Mutations in a minibinder against NADH-quinone oxidoreductase

The target is NADH-quinone oxidoreductase from Chloroflexota: MAEQPPRPHRREEAPTAGPALDERGTALMALLADRLATFQPQTAAVLDEVVVTVPRERLVEVLELLKGDEQLDFNYLRCLSVVDYKTYFEVVYHLWSLAKRHKAVVKVRVPYEDAKTPSVIPVYRGADWYEREGHDLFGLMFEGHPNLKPLLLYEGFDGYPGRKSFPFHEYNEW

The starting binder is: DNRLKRVRVFVKTIYVDRKTGEYFSMIKVFLELVRGDVNKVLEGYIKYYDGDSNEGRRVLEVEVMYLIIPN

The predicted pose of the binder on its target:
């Protein structure tokens, strides 16, 4: 009698019960909406984080304000990630204020047909490698970045493996 | 084959936002020093990310590939 291999199981997702904004987070969300009012912000709470989406054309101005404002003081870029939504990219900036002990997320949407956004190195030097990675994997142009040479892929590599459309099948066959 | 190989492992995770129905993907890249079967390393990454979530949205699919780094 042969034992059957276990079938993969995708559990139905239970209702979300993760962390939520506390009173400090709610106050921060209101402050961000107020301070960024002229930048066409869309502000939301996602779990325990305040998320602000702004036009990419205003990104550097927004980050300069967030870093320089005495009550916000977002002086630390914790990480930068790129999310592929098929027709557009979302570039996600995770910001911390070490002194004020608060955090926020800034997002910009970048259309596939015009895959460029300003480099944020003038505000956060720590963005350098993240932007090179985003360029390498997704083909995003970070305008003003001094050195967008390949970081993770060999010279002449054809395509952007981070994109949803990039087929992994050639490299994953076994 | 027990030769030591330097490999860059690419892990792509695909999620669905149940509220909007939008699919989205993310990718992470790791440097591994592998002696033996690279596929065992890839299986490890698949298992690690199988329960992953992004902003409360659960992973639907994990795809992996690798490139051997030349000298």
């Amino acid at each position: 009698m042969a034992e059957q291999p276990p079938r993969p199981h995708r559990r139905e997702e239970a209702p979300t019960a993760g962390p939520a904004l506390d009173e400090r987070g709610t106050a921060l969300m209101a402050l961000l909406a107020d301070r960024l009012a002229t930048f066409q912000p869309q502000t939301a709470a996602v779990l325990d984080e305040v998320v602000v989406t702004v036009p990419r054309e205003r990104l550097v101005e927004v980050l300069e304000l967030l870093k320089g404002d005495e009550q916000l003081d977002f002086n630390y870029l914790r990480c930068l990630s790129v999310v592929d939504y098929k027709t557009y990219f979302e570039v996600v900036y995770h910001l911390w204020s070490l002194a004020k002990r608060h955090k926020a997320v800034v997002k910009v949407r970048v259309p596939y047909e015009d895959a460029k956004t300003p480099s944020v190195i003038p505000v956060y030097r720590g963005a350098d490698w993240y932007e090179r990675e985003g360029h390498d994997l997704f083909g995003l142009m970070f305008e003003g970045h001094p050195n967008l040479k390949p970081l993770l892929l060999y010279e002449g590599f054809d395509g952007y493996p981070g994109r949803k459309s990039f087929p992994f099948h050639e490299y994953n066959e076994w | 084959d027990n030769r030591l190989k330097r490999v860059r492992v690419f892990v792509k995770t695909i999620y669905v936002d149940r509220k909007t129905g939008e699919y989205f993907s993310m990718i992470k890249v790791f440097l591994e020093l592998v002696r033996g079967d690279v596929n065992k390393v890839l299986e490890g990454y698949i298992k690690y990310y199988d329960g992953d979530s992004n902003e409360g949205r659960r992973v639907l699919e994990v795809e992996v590939m690798y490139l051997i780094i030349p000298n």

Every statement about binding here comes from a prediction, with structures and outcomes alike computed rather than measured.

1. Predicted binding strength for the V29I, E55D variant is far lower than for the parent, the best design so far and here the starting binder. Binder V29, on strand 2, packs against target L137 and L152, while binder loop residue E55 touches target V46 and forms a salt bridge with K107. The variant cannot be placed reliably on the target. Isoleucine may crowd its site, or aspartate may fall short, but the effects cannot be separated.

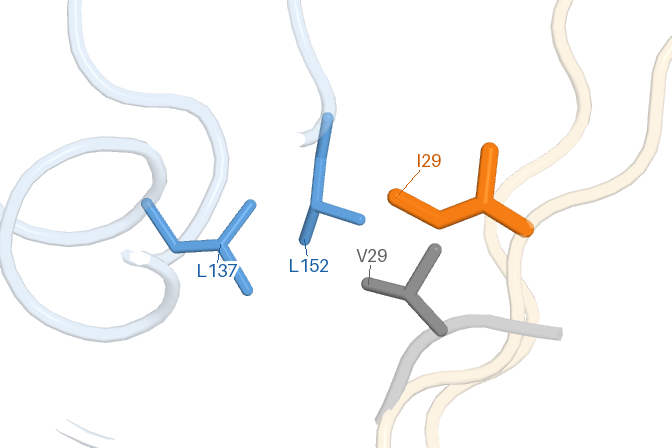
V29I near target L137 and L152, with the old side chain gray, the new one orange and the target's residues blue. Dashes in these pictures mark polar contacts in a single prediction; the description keeps to bonds found in a majority of the models.

2. Following K12F, the modelled complex is much less stable. Binder K12, on strand 1, hydrogen-bonds to the backbone of target P161, R163 and F166 and lies against F168. The new contacts are uncertain, but a phenyl ring cannot donate hydrogen bonds to backbone carbonyls as lysine does, which probably explains the loss.

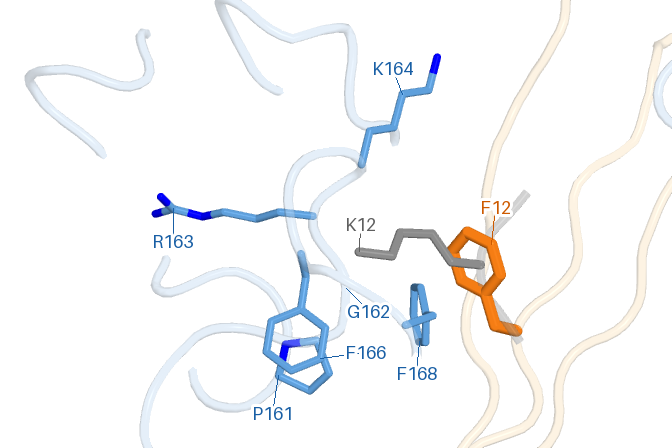
K12F beside target P161, R163, F166 and F168.

3. The K12F, I14D variant's predicted engagement with the target fades. Binder I14, also on strand 1, only grazes target K164. Aspartate could in principle pair with that lysine, but no dependable binding arrangement emerges to show it. The missing hydrogen bonds of binder K12 remain the likely problem.

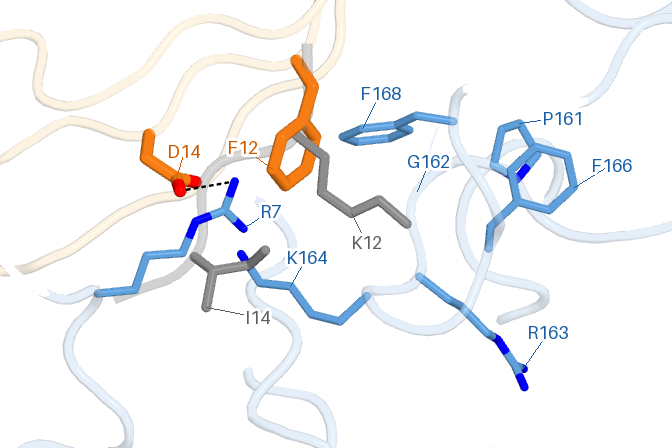
K12F and I14D with target P161, R163, K164, F166 and F168.

4. Computed binding strength for the F24V variant is lower than for the parent. Binder F24, on strand 2, rests against target V83 and Y85. Where the valine would sit is unresolved. It suits a strand and is still hydrophobic, but is probably too small to cover the same surface.

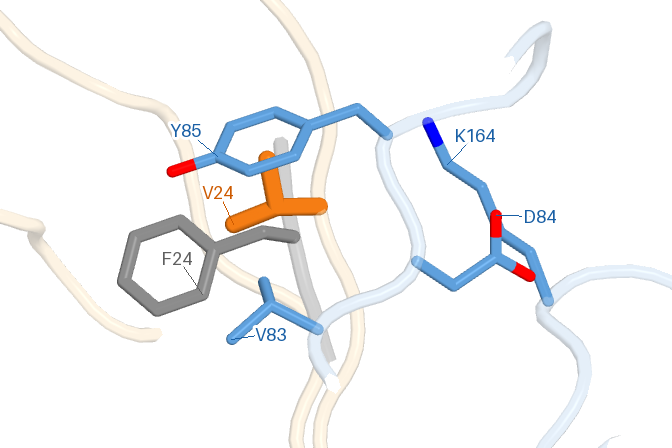
F24V near target V83, D84, Y85 and K164.

5. Following M65Y, the complex is predicted to be far less stable. Binder M65, on strand 3, fits among target P161, F166 and F168. Methionine can bend to follow these rings, whereas tyrosine is broad, rigid and tipped with a hydroxyl. A poor fit is plausible, although the variant gives no trustworthy structure to confirm it.

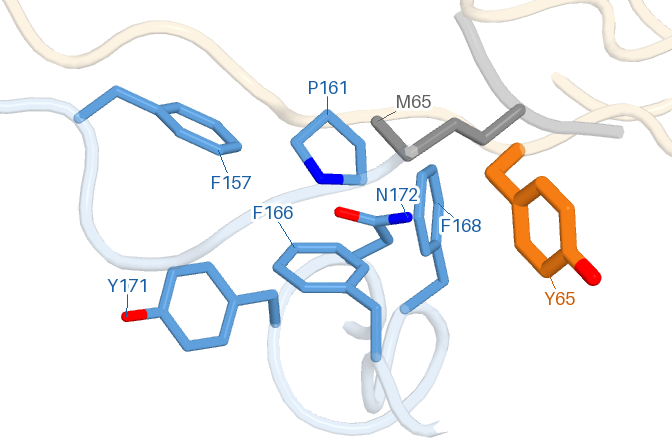
M65Y among target F157, P161, F166 and F168.

6. The R8M variant's engagement with the target is expected to fade sharply. Binder R8, on strand 1, packs against target L152 and hydrogen-bonds to its backbone. The variant's placement is uncertain. Methionine resembles the aliphatic stem of arginine but lacks its donor groups, suggesting that packing alone is insufficient here.

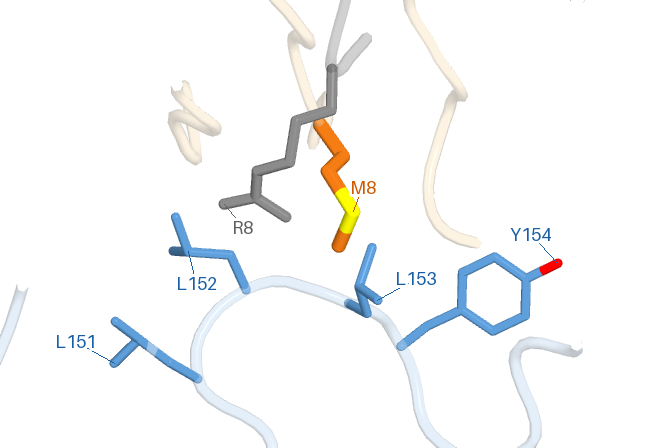
R8M alongside target L151, L152, L153 and Y154.

7. For the E43D variant, predicted binding strength is lower than for the parent. Binder E43 lies in helix 1 and has no lasting contact with the target, and the variant finds no clear binding position. Contacts do not explain this result, though aspartate's lower helix propensity could affect the binder's fold.

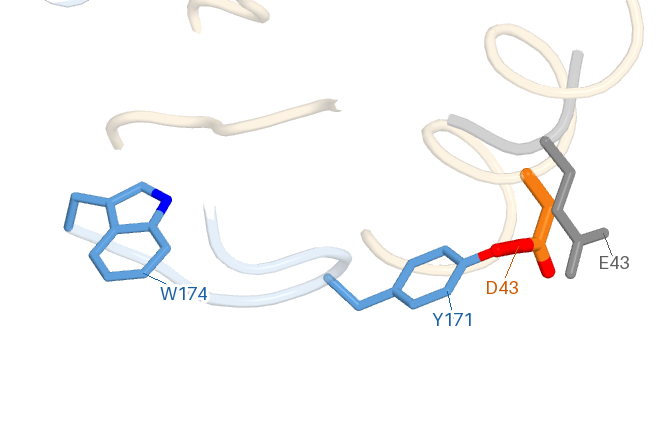
E43D shown with target Y171 and W174.

8. Following S25H, the computed complex is much less stable. Binder S25, on strand 2, shares a backbone-to-backbone hydrogen bond with D84 on a target strand. Histidine has the same backbone groups, yet the variant does not dock convincingly. Its larger side chain may keep the strands from approaching closely.

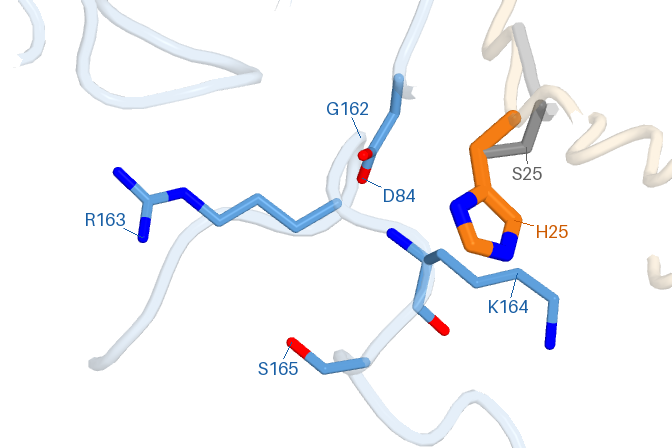
The S25H variant laid onto the parent's pose, near target D84, G162, R163 and K164.

9. The I27L variant's modelled engagement with the target weakens. Binder I27, on strand 2, nestles against target L137, F138, P161 and G162. Leucine's contacts cannot be assigned. Because the two residues match in size, the loss suggests that shape matters, or that isoleucine's branching near the backbone better supports the strand.

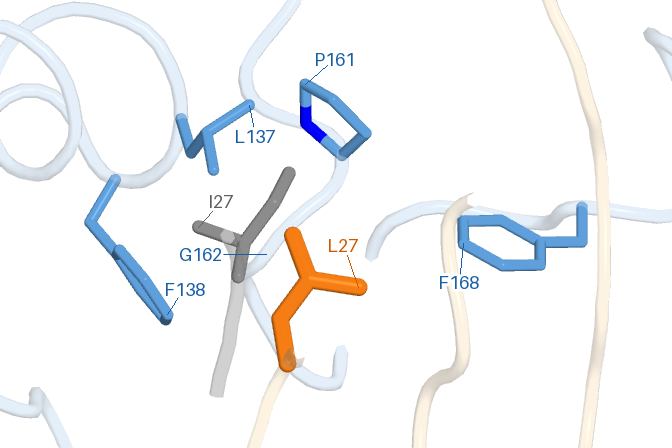
I27L with target L137, F138, P161 and G162.

10. Binding strength for the R8M, R18K variant is predicted to be lower than for the parent. Binder R18, in a loop, only brushes target E12, and lysine keeps its charge. No reliable bound structure results. Losing the hydrogen bond from binder R8 to target L152 is the likelier cause, since R8M is also harmful alone.

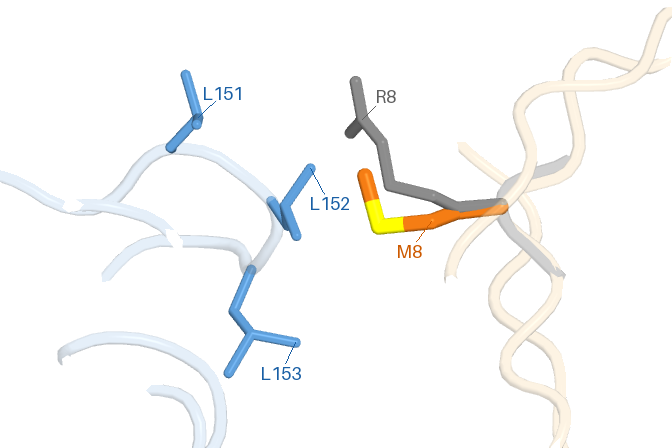
R8M near target L151, L152 and L153, with the variant laid onto the parent's pose.

11. Following V64Q, the modelled complex is less stable. Binder V64, on strand 3, makes only glancing contact with target F168 and N172, and the glutamine's position is unsettled. Such light contacts explain little. A longer, polar side chain may simply be awkward at this point in the binder's sheet.

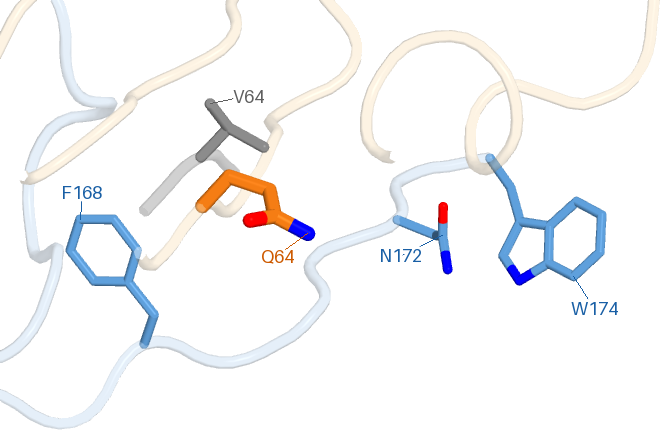
V64Q near target F168, N172 and W174.

12. The E22R variant's predicted engagement with the target declines, so the starting binder is still the parent. Binder E22, on strand 2, leans on target Y85. Arginine can also lie against an aromatic ring, but no well-defined complex shows it doing so. Its extra length or reversed charge may be unfavorable here.

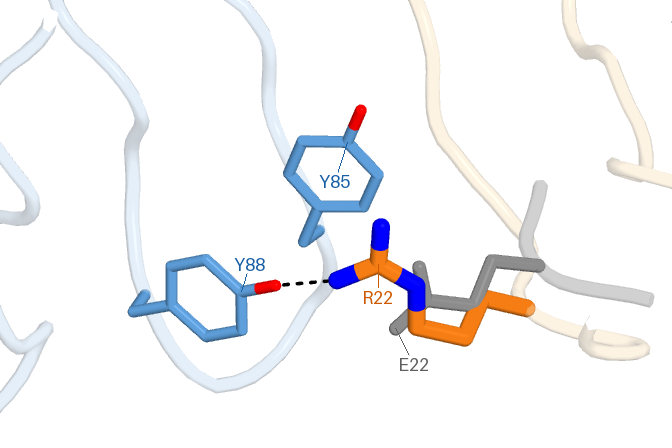
E22R beside target Y85 and Y88.

13. Predicted binding strength for the Y23E variant is far higher than for the parent. Binder Y23, on strand 2, only skims target D84 and Y85. Glutamate instead forms a salt bridge with target K164, and the binder shifts on the target. Exchanging an underused ring for a complementary charge probably drives the gain. Y23E is carried forward in the new parent.

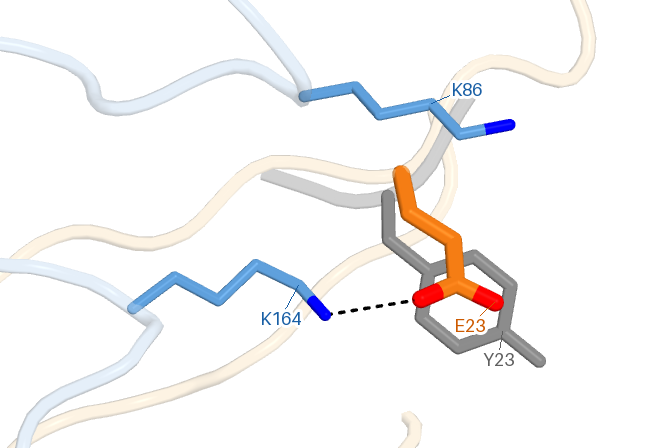
Y23E with target K86 and K164.

14. Following V64A, the computed complex is about equally stable. In the current parent, binder V64 hydrogen-bonds through its backbone to target N172, whereas alanine only grazes target F168 and H169. Neither that bond nor valine's extra bulk appears essential. The parent stays unchanged.

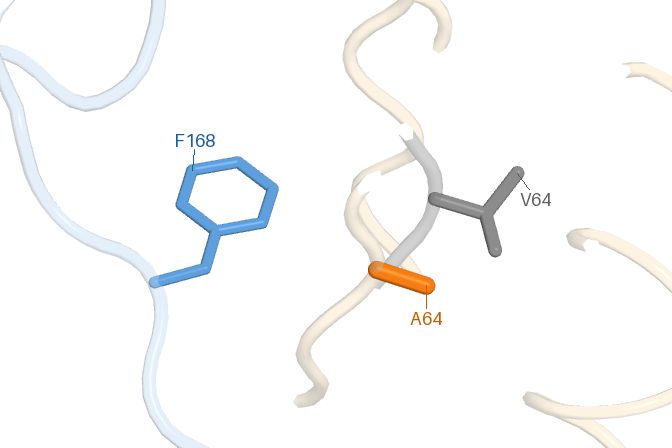
V64A beside target F168.

15. The I14F variant's engagement with the target is predicted to intensify. Binder I14 scarcely reaches target K164, but phenylalanine packs against it, and the binder's position shifts again. Lysine has a long hydrocarbon stem beneath its charged tip, so it can plausibly accept a ring alongside an acidic partner. I14F joins Y23E in the parent.

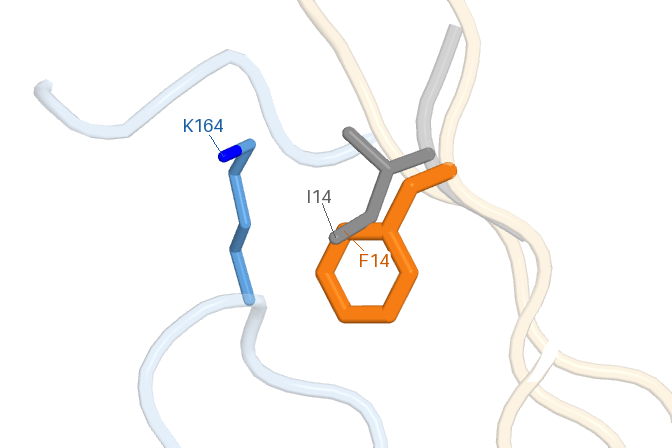
I14F next to target K164.

16. On this updated parent, V64A leaves modelled binding strength roughly level. This time binder A64 retains the backbone hydrogen bond that valine makes to target N172, and binder Y66 gains packing and a hydrogen bond with target E173. The added contacts bring no clear benefit, and the mutation is not kept.

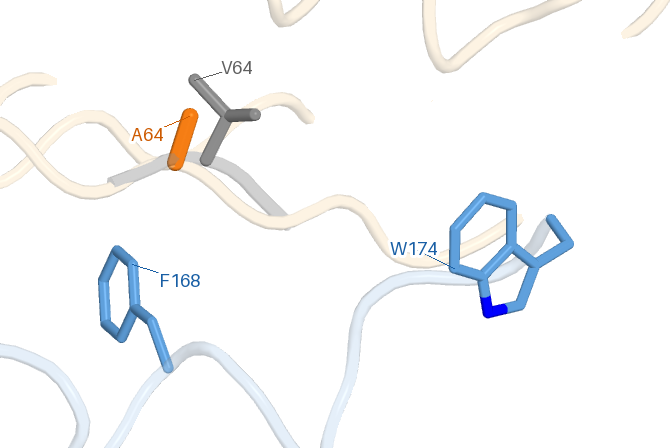
V64A with target F168 and W174.

17. Following G56L and V64A together, the predicted complex is more stable. Binder G56, in a loop, has no persistent target contact, while leucine reaches target V46 and L47. Binder position 64 loses its backbone bond to target N172 and only brushes F168. Elsewhere, binder Y66 and I68 gain packing against target E173, and binder L67 against target W174. Since V64A alone is neutral on this parent, the new hydrophobic contact from G56L probably supplies the gain, though the mutations may cooperate. Both are carried forward.

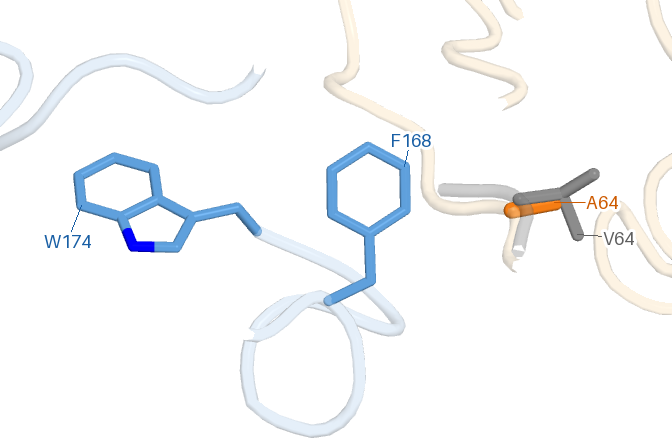
The V64A mutation of this variant, near target F168 and W174.

18. The Y66Q, L67W variant's computed engagement with the target fades steeply, and the parent stands. On strand 3, binder Y66 lies against target N172 and E173 and hydrogen-bonds to E173, whereas glutamine holds no steady contact. Binder W67 meets target Y154 and W174 just as leucine does, but the binder shifts. The lost tyrosine contacts, tryptophan's bulk or both could be responsible.

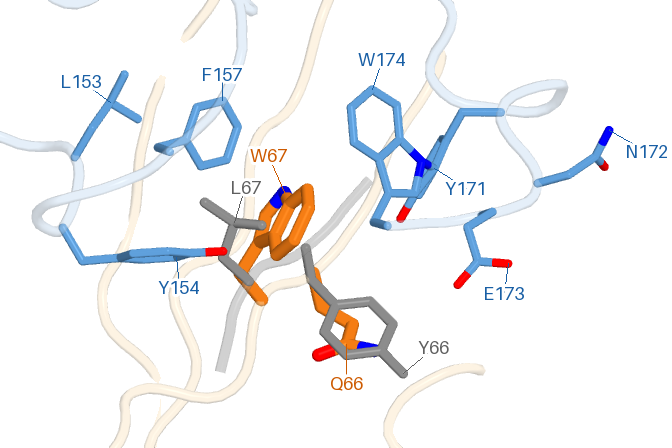
Y66Q and L67W with target Y154, N172, E173 and W174.

The best design overall carries I14F, Y23E, G56L and V64A. It is predicted to bind far better than the starting binder, and its interface is modelled with confidence.

Its sequence is: DNRLKRVRVFVKTFYVDRKTGEEFSMIKVFLELVRGDVNKVLEGYIKYYDGDSNELRRVLEVEAMYLIIPN

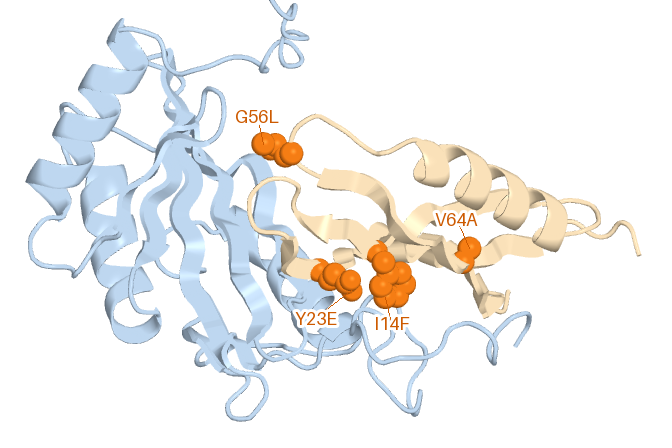
The whole final complex, with the target pale blue, the binder pale orange and the side chains that differ from the start as orange spheres.

Against this target, the predictions favor a binder sheet that combines backbone recognition with closely fitted hydrophobic packing. On binder strand 1, they favor long hydrogen-bond donors, R8 and K12, which reach the target backbone at L152 and at P161, R163 and F166. On strand 2, they favor a small residue at binder position 25, where the backbone pairs with target D84. The hydrophobic preferences are specific: an aromatic binder F24 against target V83 and Y85, a branched binder I27 against target L137 and F138, and a flexible binder M65 against target P161 and F168.

Around this core, the predictions favor side chains that reach nearby surface. Target K164 suits an acid at binder position 23 and an aromatic ring at 14, while target V46 and L47 suit leucine at binder position 56. Binder position 64 accepts valine or alanine. Binder V29, E55, Y66 and L67 are reasonable to retain, although the evidence comes only from paired mutations.

The predictions disfavor nonpolar replacements for the binder's donors at 8 and 12, bulky rings at 25 and 65, a smaller side chain at 24, arginine at 22 and glutamine at 64. Even conservative mutations such as I27L and E43D weaken predicted binding, so chemical similarity alone is a poor guide to what this complex tolerates.